# Side-chain replacements in a minibinder against a clostridial ferritin-like protein

The target was a ferritin-like diiron domain-containing protein from Clostridia: MDFKESKTKVNLMRAFAGESQARNRYDMAAETAKNKKYNIIERLFKYTASQEQAHAKVFYDALKSLNGQTITIDNGSYPVDAYDDILKLLRTSAHNEYEEHDVVYKEFADIVT

The starting design was an 89-residue helical minibinder: SEEEKRKLRKQLLAQIVEEPDQPSSDEIIEMVDLIFELAGDNSIEVIRFLLADMGEPPEIVELIEDAEDEEDLEEAIEEALAEKERRRQ

In silico complex, binder last:
């Protein structure tokens, strides 16, 4: 496996792991909104979680040619944002979506150049 | 369209006012703006999905729909919050 392919599989697995943990955080945020009876906010977080799951599937499907392998990734940096306050949940979610999009895009752009 | 986004924004504001927690008018506006930001490029479709199961618009939506600019909107939200508080008593 050449150097470029090695970096690509690691970056794909990082993207999958990042989307997978984000999906779980949005599902937990949805439960907080449900418990506080913010029905619209619960639906928003469920929708966002489903989008993260769809993104995770795209990245994992790109790894199918490596079935049977284990891909090791080092260094994850993921937020802890299990707030009970709905406005804080919305603020951190908007911030984290901005950060996630920017980082993932730059990593893929670096690989393909 | 921008006109449709403005209409949906007012509908979301009215629904958030009716929810049990009572943030300030500024916080309610921020919440709705964050909902649009999280909905992203498909915000119109996402917001329609969010509203689809909410039933009939609350009567206080009339206070918000009449607002012509952002200052009037803040005042309308304050009046809607006051009307909601009167109903609880």
């Amino acid at each position: 496996m050449d150097f470029k392919e090695s970096k690509t599989k690691v970056n794909l697995m990082r993207a999958f792991a990042g989307e997978s943990q984000a999906r779980n955080r949005y599902d937990m945020a949805a439960e907080t909104a449900k418990n506080k009876k913010y029905n619209i906010i619960e639906r928003l977080f469920k929708y966002t979680a489903s989008q993260e799951q769809a993104h995770a599937k795209v990245f994992y499907d790109a790894l199918k040619s490596l079935n049977g392998q284990t891909i090791t990734i080092d260094n994850g940096s993921y937020p802890v944002d299990a707030y009970d306050d709905i406005l804080k949940l919305l603020r951190t979610s908007a911030h984290n979506e901005y950060e996630e999009h920017d980082v993932v895009y730059k990593e893929f752009a670096d690989i393909v150049t | 369209s921008e006109e449709e986004k403005r209409k949906l924004r007012k509908q979301l504001l009215a629904q958030i006012v009716e929810e049990p927690d009572q943030p300030s008018s500024d916080e309610i506006i921020e919440m709705v703006d964050l909902i649009f930001e999280l909905a992203g490029d498909n915000s119109i479709e996402v917001i329609r999905f969010l509203l689809a199961d909410m039933g009939e618009p609350p009567e206080i939506v009339e206070l918000i729909e009449d607002a012509e600019d952002e200052e009037d909107l803040e005042e309308a939200i304050e009046e809607a919050l006051a009307e909601k508080e009167r109903r609880r008593q």

The target site was largely helical. Tyr38, in a loop, lay beside a nonpolar surface formed by Ile40, Ile41, Leu44, Tyr47, Leu87, Leu90 and Ala94, with Arg43 and Arg91 supplying positive charge. Binder helix 1 met the target around Tyr38 and Ile40, helix 2 ran along Leu87 to Ala94, and helix 3 covered Ile40 to Tyr47.

All structures and binding effects described here were computed, not observed. Each replacement was made in the binder, starting from the running best.

1. Glu19 to Gln. In helix 1, the glutamate had rested against target Tyr38 and hydrogen-bonded to the backbone of Asn39 and Ile40. Against the starting design, the replacement was predicted to give a better binder, and it was carried forward. Gln19 kept the Tyr38 contact, and binder Ile16 now reached that residue too, although the hydrogen bonds were absent from this model. Removing a charge beside a nonpolar surface may have lowered the cost of shedding water.

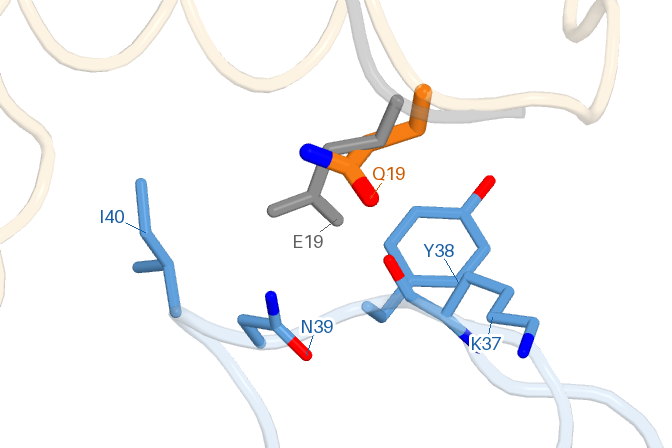
Glu19 to Gln, with the old side chain in gray, the new one in orange, and target Lys37, Tyr38, Asn39 and Ile40 in blue. These views use one predicted model apiece and draw its polar contacts as dashes; a bond that most other predictions lack is treated as absent in the text.

2. Met54 to Tyr. This loop methionine had lain against target Asn39 and Ile40. The replacement was predicted to weaken binding and was dropped. Tyr54 touched only Ile40, and binder Ile16 lost target Tyr38 and Ile41, although binder Ile35 gained Ile41. A rigid ring may have fitted less readily than a flexible chain.

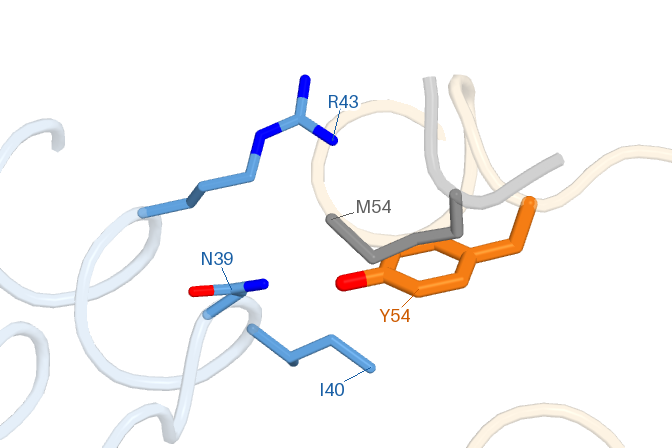
Met54 to Tyr, beside target Asn39, Ile40 and Arg43.

3. Val46 to Met. The valine, in helix 3, had touched target Tyr47. Computed affinity fell, so valine stayed. Met46 reached target Leu44 as well as Tyr47, but contacts shifted elsewhere. Binder Gln19 gained a hydrogen bond to the target backbone, while Ile16 lost target Tyr38 and Ile41, and Met31 exchanged target Leu87 for Ile41. The longer side chain perhaps gained local contact at the expense of the wider fit.

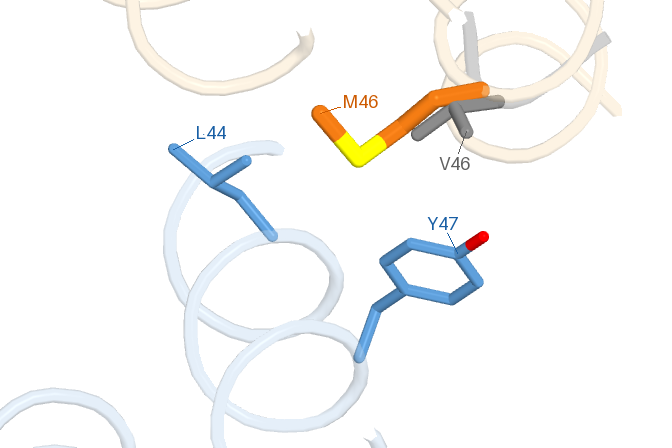
Val46 to Met, beside target Leu44 and Tyr47.

4. Pro20 to Ala. The proline, just beyond helix 1, had leaned on target Lys37. The variant was predicted to stick to the target better than the running best, and it took that place, carrying both Gln19 and Ala20. Ala20 lay against target Tyr38. Binder Gln19 now touched target Asn39 and hydrogen-bonded to its backbone, and target Ile40 was met by binder Ile16 instead of Leu12. Removing proline's backbone constraint may have let the helix end settle more snugly.

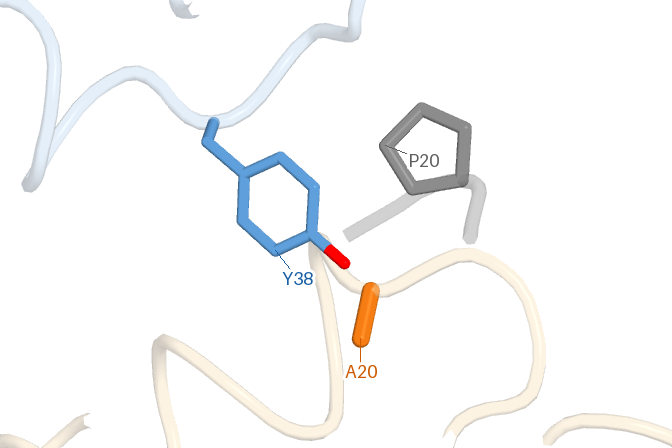
Pro20 to Ala near target Tyr38, with the old binder superimposed on the new pose.

5. Met54 to Glu. In the running best, the methionine touched target Asn39, Ile40 and Arg43. The predicted consequence was preserved binding, and the variant was not adopted. Glu54 kept the Ile40 contact and formed a salt bridge with Arg43, which may have offset the lost packing. Unlike tyrosine, glutamate also shared methionine's flexibility.

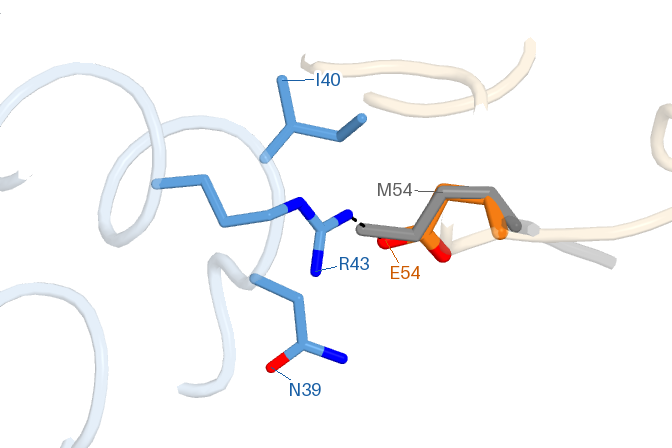
Met54 to Glu, beside target Asn39, Ile40 and Arg43.

6. Asn42 to Gln. This loop residue had made no lasting contact with the target. The computed comparison with the running best was a tie, so asparagine remained. The longer amide found no steady partner either, and small shifts around target Ile40 and Arg43 had no evident net effect.

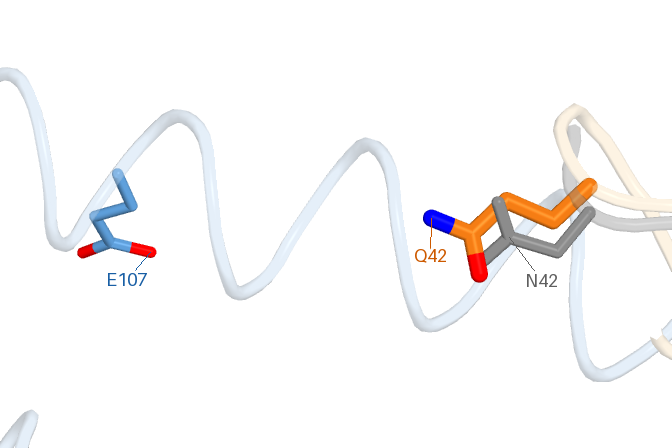
Asn42 to Gln, shown with target Glu107.

7. Ala52 to Lys. The backbone of this loop alanine had hydrogen-bonded to target Arg43. The replacement was predicted to leave the binder no better or worse, and it was set aside. Lys52 made the same bond, presumably because a main-chain interaction depended little on the side chain.

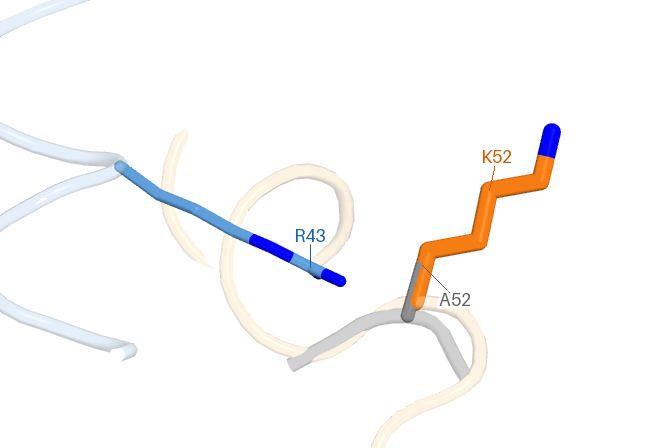
Ala52 to Lys, beside target Arg43.

8. Val61 to Leu. The valine, in helix 4, had lain outside the interface. The replacement was predicted to leave binding unchanged and was not kept. Leucine likewise stayed clear of the target, which probably explained why the extra bulk mattered little.

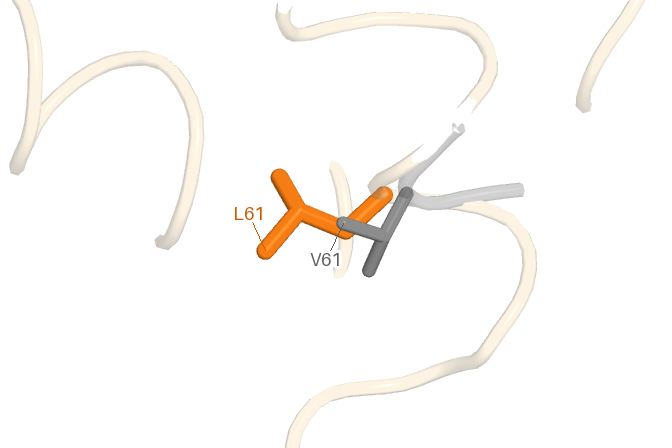
Val61 to Leu, with no target residue near enough to show.

9. Gln19 to Phe. In the running best, the glutamine touched target Tyr38 and Asn39 and hydrogen-bonded to the backbone of Asn39 and Ile40. Predicted affinity dropped, and glutamine was retained. Phe19 only grazed target Lys37 and Tyr38, while binder Ile16 lost target Ile40 and Ala20 lost target Tyr38. The ring could not supply the hydrogen bonds. Taken with the original glutamate, this suggested a preference for a polar but uncharged side chain.

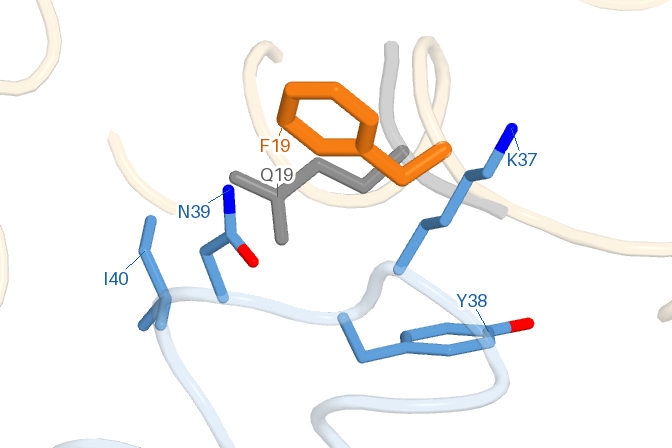
Gln19 to Phe, beside target Lys37, Tyr38, Asn39 and Ile40.

10. Glu75 to Ala. The glutamate, in helix 5, had no regular partner on the target. The variant was expected to hold the target as well as the running best, which stayed in place. Ala75 had no partner either, and the charge removed was probably too distant to matter.

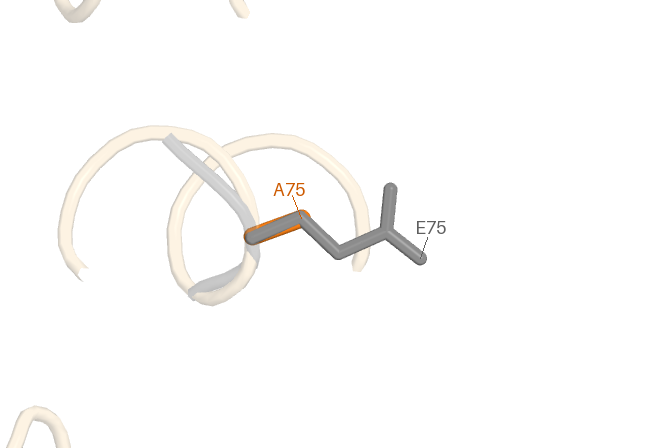
Glu75 to Ala, with no target residue within drawing range.

11. Phe49 to Tyr. This helix 3 ring had brushed target Arg43 and Tyr47. The modelled result was unaltered binding, and phenylalanine stayed. Tyr49 hydrogen-bonded to Arg43, but through its backbone, so the added hydroxyl appeared to contribute little.

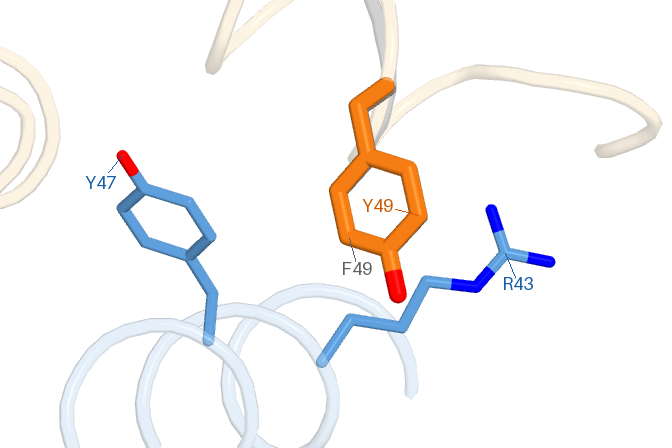
Phe49 to Tyr, beside target Arg43 and Tyr47.

12. Pro23 to Ala. This loop proline had made only glancing contact with target Tyr38. In predicted binding, neither design had the advantage, and the running best stood. Ala23 remained just as peripheral. Unlike the same replacement at position 20, it brought no closer packing against Tyr38.

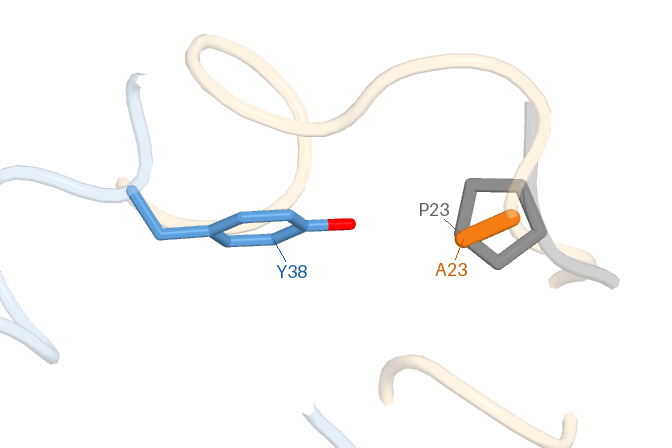
Pro23 to Ala, near target Tyr38.

13. Asp21 to Leu. The aspartate, in the same loop, had skimmed target Tyr38. Against the running best, the replacement was predicted to give a poorer binder and was discarded. Leu21 made only faint contact with target Lys36 and Tyr38, and the contacts did not explain the loss. One possibility was that an exposed loop position suited a polar residue better.

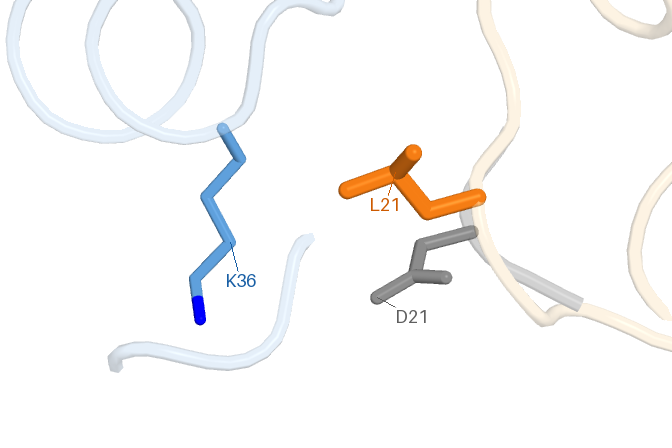
Asp21 to Leu, near target Lys36.

14. Leu50 to Thr. From helix 3, the leucine had nestled against target Ile40, Arg43 and Leu44, with its backbone hydrogen-bonded to Arg43. The replacement was predicted to weaken binding, so leucine remained. Thr50 lost both Leu44 and the hydrogen bond. Binder Ala52 also lost its bond to target Arg43, and Leu38 left target Ala94, although Asp53 gained a salt bridge to Arg43. Threonine was probably too short and polar to fill this spot.

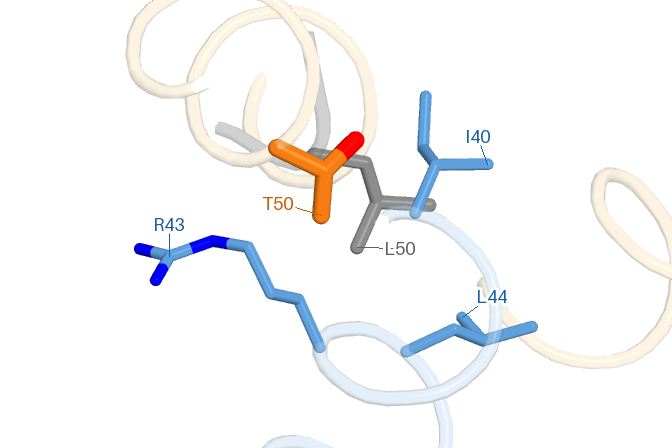
Leu50 to Thr, beside target Ile40, Arg43 and Leu44.

15. Glu37 to Ser. The glutamate, in helix 2, had scarcely reached target Ala94. Computed affinity stayed as it was, and the variant was not taken up. Serine made the same marginal contact, suggesting that neither length nor charge mattered much here.

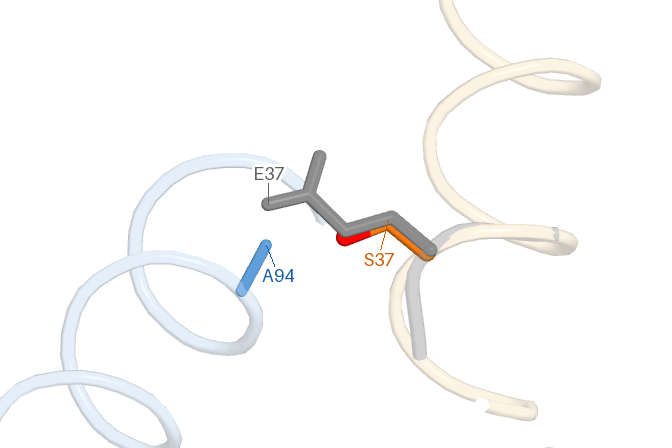
Glu37 to Ser, near target Ala94.

16. Glu27 to Asp. This helix 2 residue had rested on target Leu87. The variant was predicted to bind about as well as the running best and did not displace it. Asp27 still reached Leu87, so the contact apparently tolerated a shorter side chain.

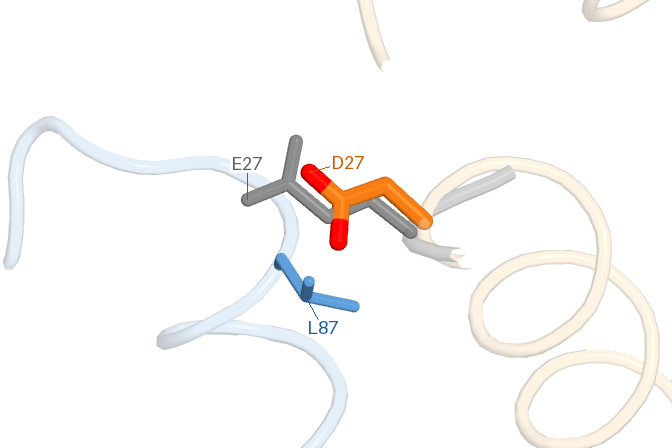
Glu27 to Asp, beside target Leu87.

17. Glu27 to Met. The glutamate's partner had again been target Leu87. The predicted consequence was unchanged binding, and glutamate was kept. Met27 lay against the same leucine without adding contacts. A nonpolar chain thus seemed to offer no more here than either acid.

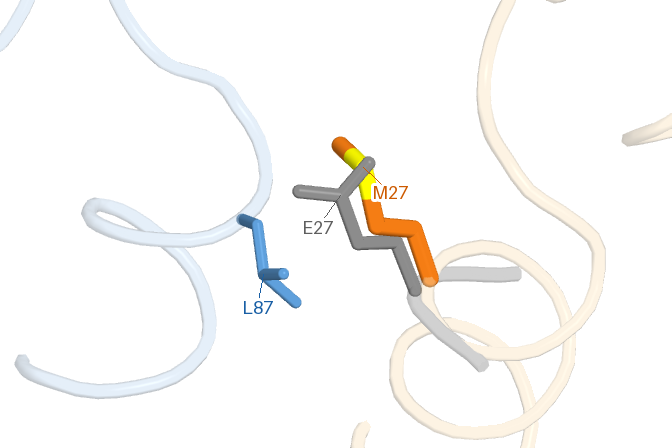
Glu27 to Met, beside target Leu87.

The best design overall carried Glu19 to Gln and Pro20 to Ala. It was predicted to bind better than the starting design, and its interface was modelled with confidence.

Its sequence was: SEEEKRKLRKQLLAQIVEQADQPSSDEIIEMVDLIFELAGDNSIEVIRFLLADMGEPPEIVELIEDAEDEEDLEEAIEEALAEKERRRQ

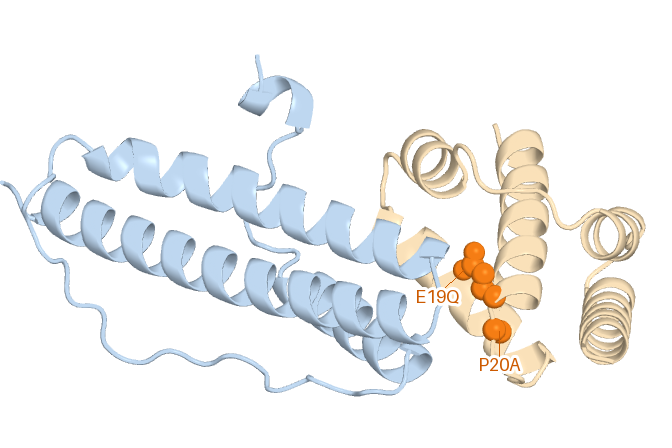
The final complex, with the target in pale blue, the binder in pale orange, and the side chains of binder Gln19 and Ala20 as orange spheres.

For this target, the predictions favored a nonpolar core with polar contacts at its edges. In binder helix 2, Met31, Leu34, Ile35 and Leu38 covered target Tyr38, Leu44, Leu87, Leu90 and Ala94, while Glu30 paired with target Arg91, although none of these positions was varied. In helix 3, the preferred residues were a compact valine at 46 against target Tyr47 and a leucine at 50 large enough to reach target Leu44. The backbone at binder positions 50 and 52 engaged target Arg43, and a flexible methionine or glutamate at 54 lay against target Ile40.

Both predicted gains arose around target Tyr38 to Ile40, where binder Ile16 provided nonpolar cover. There the models favored a neutral amide at binder position 19 and alanine over proline at 20. They disfavored the aromatic rings tried at 19 and 54, leucine at 21, methionine at 46 and threonine at 50, and were indifferent to the replacements tried at 23, 27, 37, 42, 49, 52, 61 and 75.